# Substitutions in a minibinder designed against a Pseudoalteromonas spore coat protein U domain-containing protein

The starting design was a 68-residue minibinder, modelled with two of its strands paired against strands of the target, a spore coat protein U domain-containing protein from Pseudoalteromonas.

Target sequence: MNTLLKSLLAATAITSMGAAAAVLDTSGTEAKFTFEGTIQPMCKTSSGNNNSVTGLKLDSSQQTQEIGTLDVWCNTGENATTEYTSANGGFLVANNAKGSKIAYTLNIGDTAGIDLQTGAYKHTKATAAGTGSAGETQATSLKITPQSNGLNDAGTYSDTITVTVSPN

Starting binder sequence: DIYRAMPFLKGKKIKEASRIETDESTTYKAILENGDIKIRIQHKNGRNDLYAYGKNPKATIIIPITAN

In silico complex, binder last:
Amino acid sequence: MNTLLKSLLAATAITSMGAAAAVLDTSGTEAKFTFEGTIQPMCKTSSGNNNSVTGLKLDSSQQTQEIGTLDVWCNTGENATTEYTSANGGFLVANNAKGSKIAYTLNIGDTAGIDLQTGAYKHTKATAAGTGSAGETQATSLKITPQSNGLNDAGTYSDTITVTVSPN
Amino acid sequence: DIYRAMPFLKGKKIKEASRIETDESTTYKAILENGDIKIRIQHKNGRNDLYAYGKNPKATIIIPITAN
């Protein structure tokens, strides 16, 4: 006899307390916290210069000789593109009045016999995945092989190699 | 001079440049008009580090060769 009325009163009381407690039960029950940061693209290069090892030989032995090391990395993938150019068009040029020249070839690590006389040379260097300091790669040895004949004109011979690093 | 330290910047518009020298290194920083950042660290031990940030993260390093 009172069961239906008690049930209605209990449901009404629950509904009234639920309505008061749930005034914004759907609109205010969720909070979103957005966290964002941006890591911009970057490339890093480091060079060791070994041509301070004086006495680079320009005799008829034509020895392959180290001129330095190069380490490159970009955070944009597993590779970096390096582009090599010679200021003297693939020649060592003397400080003499003739501007005497000795051609040379470049070695980039295990890639030998590179001729910069034909313009820029592009080389793809593998890089580690970008995770802090672990993203660095091993330095690449750079060497030249001068085409000296042992009878070249006297002088101090020089060139400048420019390496441009960019992401793939 | 920033162009002497980073010659590949010649002809580019630089918004901001700075040079900081310590006992161990000299750091050159350039912010380009497009917001790209170029940083060279010239160490007294002869190592050069070059960092390029932004839309064109391209940088150029120089390897001089001298023989006699």

Binder strand 4 (residues 48–53) formed backbone hydrogen bonds with target C43, T45 and S47. A loop crossed target P41 and P167, and strand 5 (residues 59–67) ran back along target V165 to Y157. All structures and effects on binding were computational predictions, not laboratory measurements. Each mutant was compared with the parent sequence, the best design at that point.

## Strand 5 and the preceding loop

The first mutant carried A59I, at a binder alanine that shared a backbone hydrogen bond with target V165. It gave a predicted gain and became the parent sequence. The isoleucine kept that bond and rested against target C43, K44 and T45, while binder I61 reached target L70. The larger aliphatic side chain probably filled space between the two target strands.

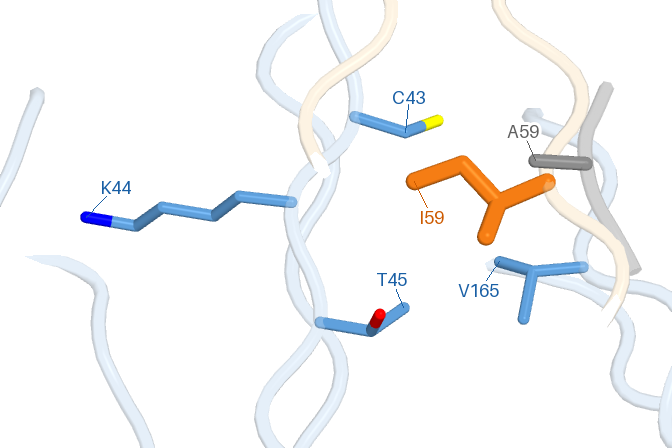
A59I, with the old side chain in gray, the new one in orange, and target C43, K44, T45 and V165 in blue. Each close-up shows one of several predicted models, with close polar atoms joined by dashes; the discussion ignores those that don't recur across predictions.

G54M and I59T together replaced the loop glycine bonded to the backbone of target P41 and the newly installed isoleucine. The predicted loss was large. The binder could not be placed reliably, so no contacts were available to explain it. Lost glycine flexibility or a polar group at position 59 might have contributed.

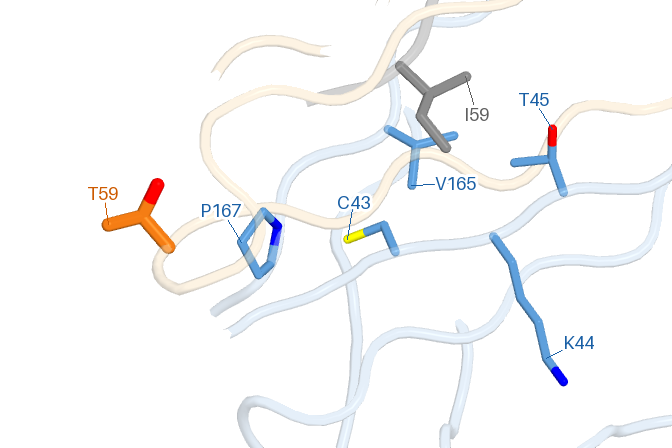
I59T laid onto the earlier design's pose, beside target C43, K44, T45 and V165.

I59L changed the same isoleucine, alongside T66S at a threonine that only grazed target L56 and T156–S158. The pair was predicted to be neutral and was not kept. Leucine still met target C43 and K44, though not T45, suggesting that a similarly sized aliphatic residue could serve here.

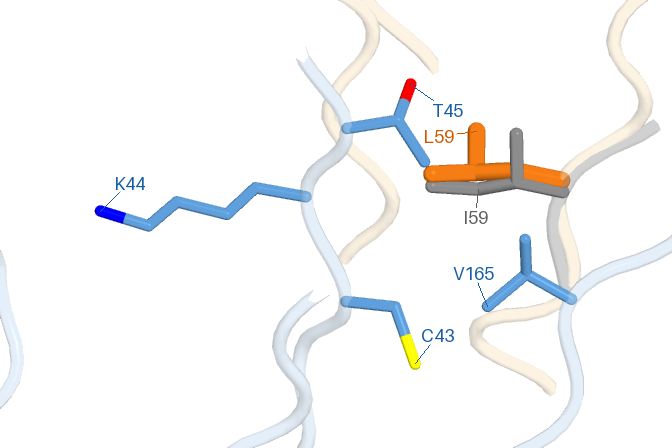
I59L with target C43, K44, T45 and V165.

I61F and I63T altered two binder isoleucines, the first lying against target T45 and L70, the second bonded to the backbone of target I161. This mutant was predicted to bind more weakly. F61 exchanged target T45 for V163, T63 touched target N50, and binder R47 lost a hydrogen bond to target S46. Either the rigid ring or the hydroxyl may have suited this largely nonpolar groove poorly.

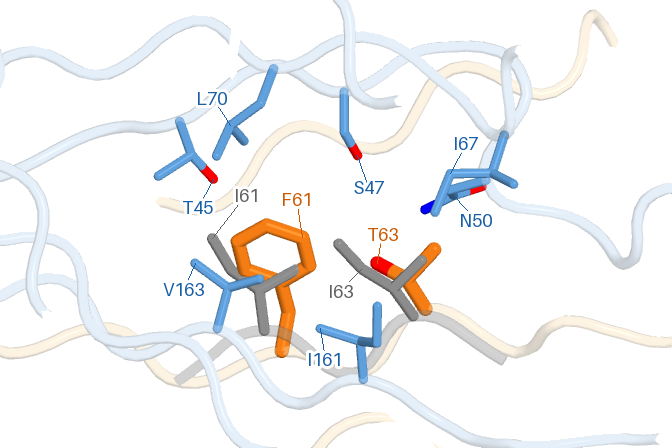
I61F and I63T among target T45, N50, L70, I161 and V163.

## Side chains along strands 4 and 5

Y53F removed the hydroxyl from a tyrosine resting on target M42, and N68I replaced the terminal asparagine, which brushed target T156. Predicted binding was essentially unchanged, and the parent sequence stayed. F53 added contacts with target T12 and Q40 without evident benefit, while I68 remained peripheral.

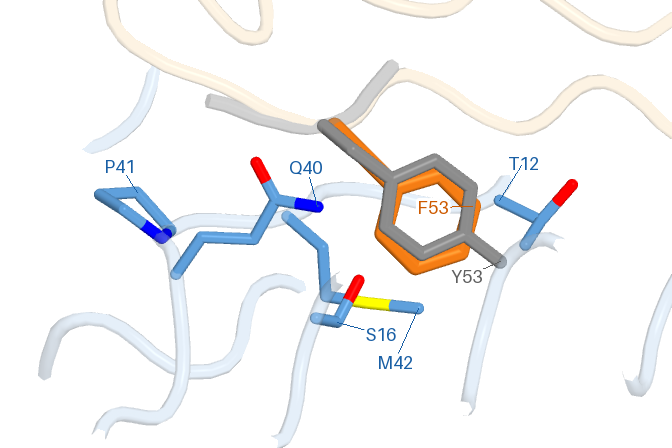
Y53F near target T12, Q40 and M42.

L50I changed a residue paired with the backbone of target T45, and T60I one in marginal contact with target T162–T164. The combination was predicted to be neutral and was set aside. Both positions kept their earlier contacts, so the isoleucines apparently found little additional surface to bury.

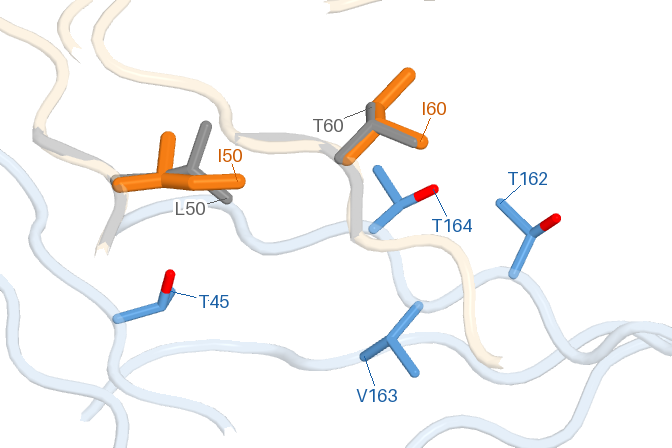
L50I and T60I with target T45 and T162–T164.

N48Q and I63F came next, at positions held by backbone hydrogen bonds to target S47 and I161, respectively. The mutant was predicted to bind more tightly, and both substitutions were carried forward. Q48 simply kept its bond, whereas F63 also reached target S47, G68, T69, L142 and V163. The ring plausibly filled a roomy part of the groove, although its effect was not isolated.

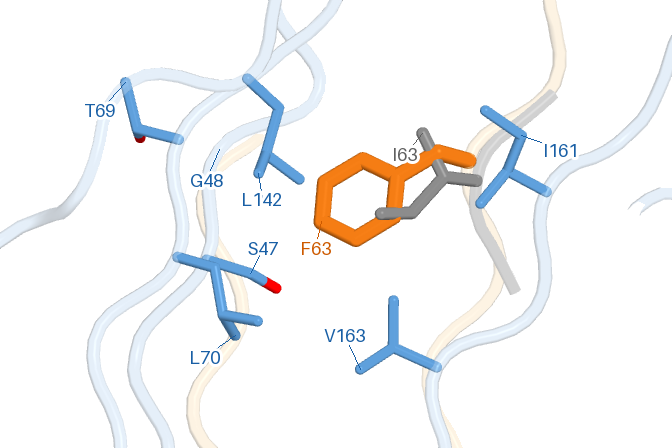
I63F among target S47, T69, L142, I161 and V163.

A52W put tryptophan in place of an alanine paired with the backbone of target C43. The result was inferior by the score. The bond survived, but the indole gained no packing against the target, so its bulk may have been a burden without compensation.

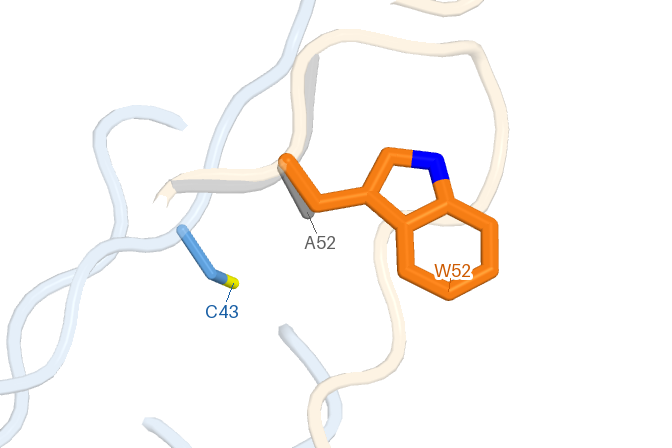
A52W beside target C43.

## The groove beneath strand 5 and its edges

I59F enlarged the binder side chain lying on target C43, K44 and T45. A large predicted loss followed. Phenylalanine retained those contacts and added packing against target V165, so lost contacts were not the explanation. This end of the groove was probably too confined to hold a ring comfortably.

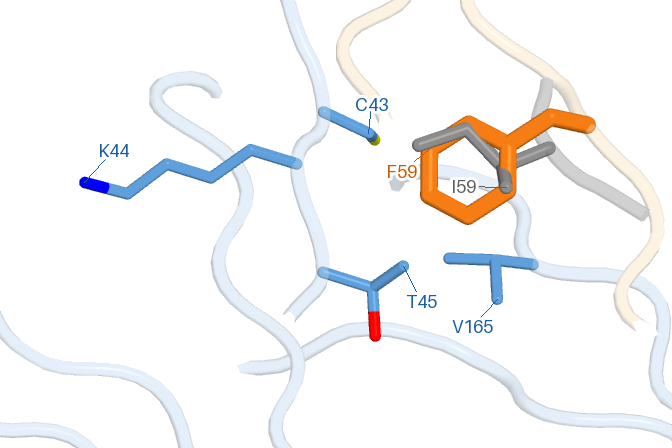
I59F with target C43, K44, T45 and V165.

I59V shortened that same isoleucine, while A67E replaced an alanine nestled against target L56 and L58. Together they were predicted to be deleterious. V59 kept only its backbone bond, and E67 lost target L56. Underfilling at position 59 and a charge beside leucines were both plausible causes.

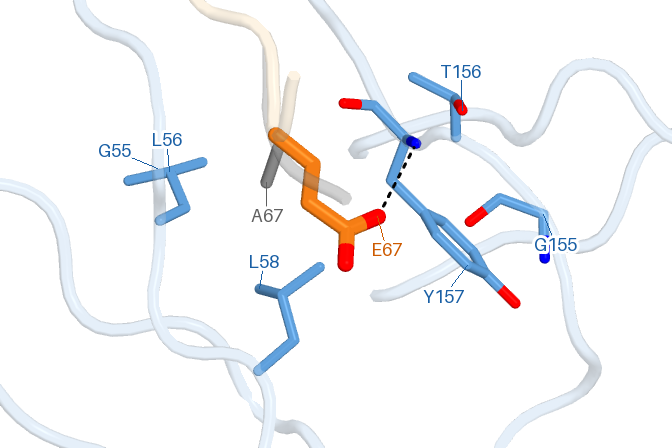
A67E near target L56, L58 and Y157.

R47E reversed the charge of a binder arginine touching target S47, and I61L reshaped the side chain contacting target T45 and L70. The mutant was predicted to bind far more weakly. E47 had no persistent target contact, L61 kept only its backbone bond, and binder Q48 and D49 lost their hydrogen bonds to target S47 and S46. Strand 4 appeared to have loosened, though either substitution could have been responsible.

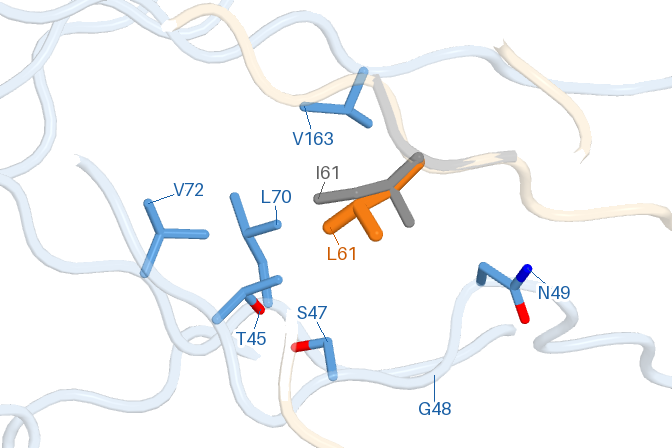
I61L with target T45, S47, L70 and V163.

G54F and I61Y introduced rings at the glycine bonded to target P41 and the isoleucine between target T45 and L70. This mutant was far inferior by the score and yielded no dependable model of the complex. Crowding in the loop or groove was possible, but the two could not be distinguished.

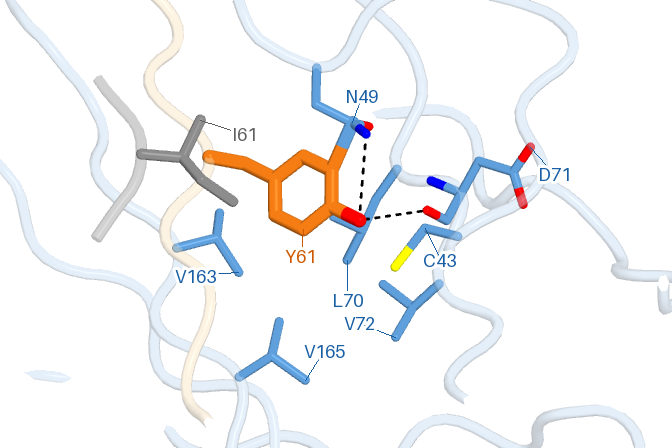
I61Y with target C43, L70, V72, V163 and V165.

I59Q placed an amide at the position touching target C43–T45, and I65F enlarged a residue surrounded by target I67, L92, I144 and I161. The outcome was a predicted loss. F65 extended its contacts to target residues including L56 and Y104, but Q59 lost its side-chain packing and binder I61 lost target L70. Polarity at position 59 may have outweighed any benefit from the ring, or the ring itself may have fitted poorly.

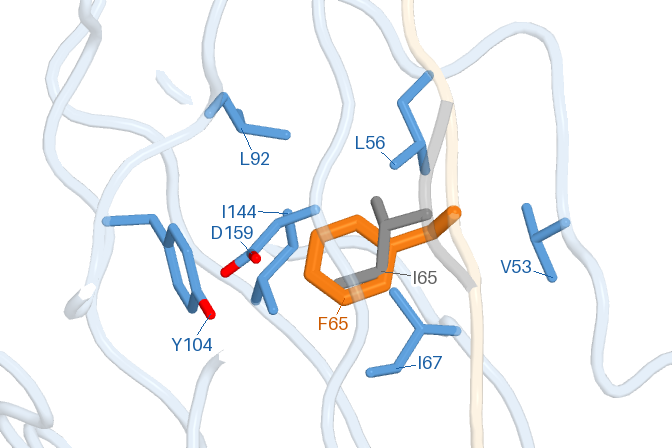
I65F among target L56, I67, L92, Y104 and I144.

## Contacts along target residues 41–53

Q48H and L50T changed binder residues paired with the backbones of target S47 and T45. They were predicted to be neutral and were not retained. Both bonds persisted, although binder I61 lost its packing against target T45 and L70. These two positions seemed tolerant, probably because they acted mainly through the backbone.

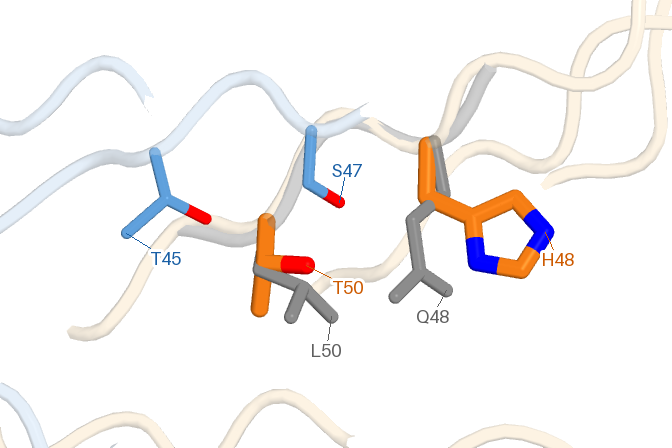
Q48H and L50T beside target T45 and S47.

P57I replaced the loop proline seated against target P41, M42, C43 and P167. It was predicted to be deleterious. Isoleucine touched the same residues, so the contacts offered little explanation. The proline ring may have helped hold the turn between the binder strands.

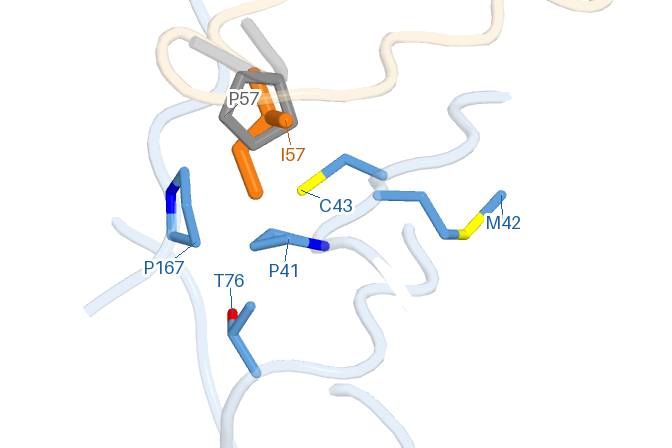
P57I with target P41, M42, C43 and P167.

L50N altered the leucine paired with target T45, and P64E a proline that only skimmed target N49, V53, D159 and T160. The mutant was superior by the score, and both substitutions were kept. Binder N50 added a hydrogen bond to target T45. E64 formed backbone bonds with target N51 and V53, touched target S52 and hydrogen-bonded to target T160. Binder G46 also bonded to target N49 and N50, and binder Q42 to target N50, while F63 and I65 lost some packing. Proline lacks a backbone NH, so its removal probably let strand 5 pair along its second edge, though neither substitution was tested alone.

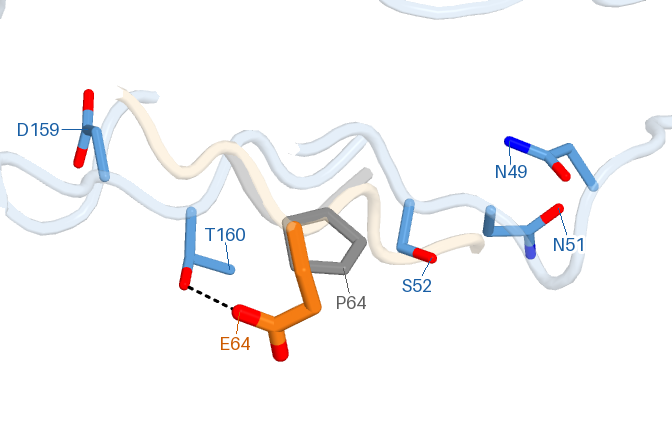
P64E with target N49, N51, S52, D159 and T160.

## The interface as a whole

The best design combined N48Q, L50N, A59I, I63F and P64E. It was far superior to the starting design by the score, and its interface was predicted with confidence.

Final binder sequence: DIYRAMPFLKGKKIKEASRIETDESTTYKAILENGDIKIRIQHKNGRQDNYAYGKNPKITIIFEITAN

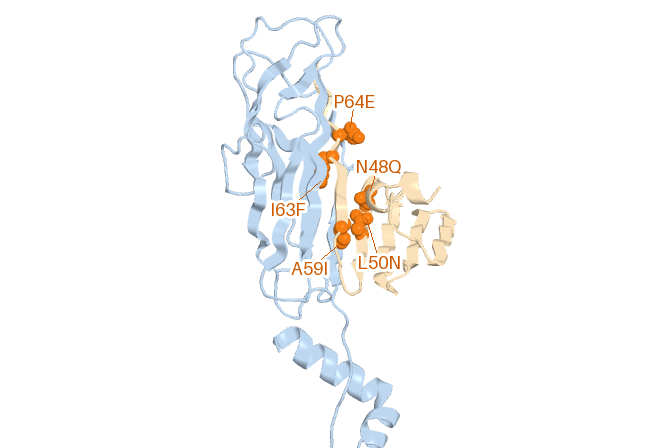
The final complex, with the target in pale blue, the binder in pale orange and side chains that differ from the start as orange spheres.

The predictions favored a binder that paired strand 4 with target C43–S47 and strand 5 with target Y157–V165, with alternating nonpolar side chains filling the groove. Binder position 59 suited isoleucine, with leucine apparently tolerated, while alanine was inferior and phenylalanine far inferior. Evidence from paired substitutions supported isoleucine at 61 and 65, phenylalanine at 63, alanine at 67, and a residue with a free backbone NH, such as glutamate, at 64. The loop fared best with proline at 57 and, less certainly, glycine at 54. Positions 48 and 50 accepted several side chains, with asparagine at 50 supplying an extra hydrogen bond.

The predictions also disfavored tryptophan at binder position 52. Other features to avoid, though seen only in double mutants, were polar residues at 59 or 63, rings at 61, bulk at 54, and glutamate at 47 or 67.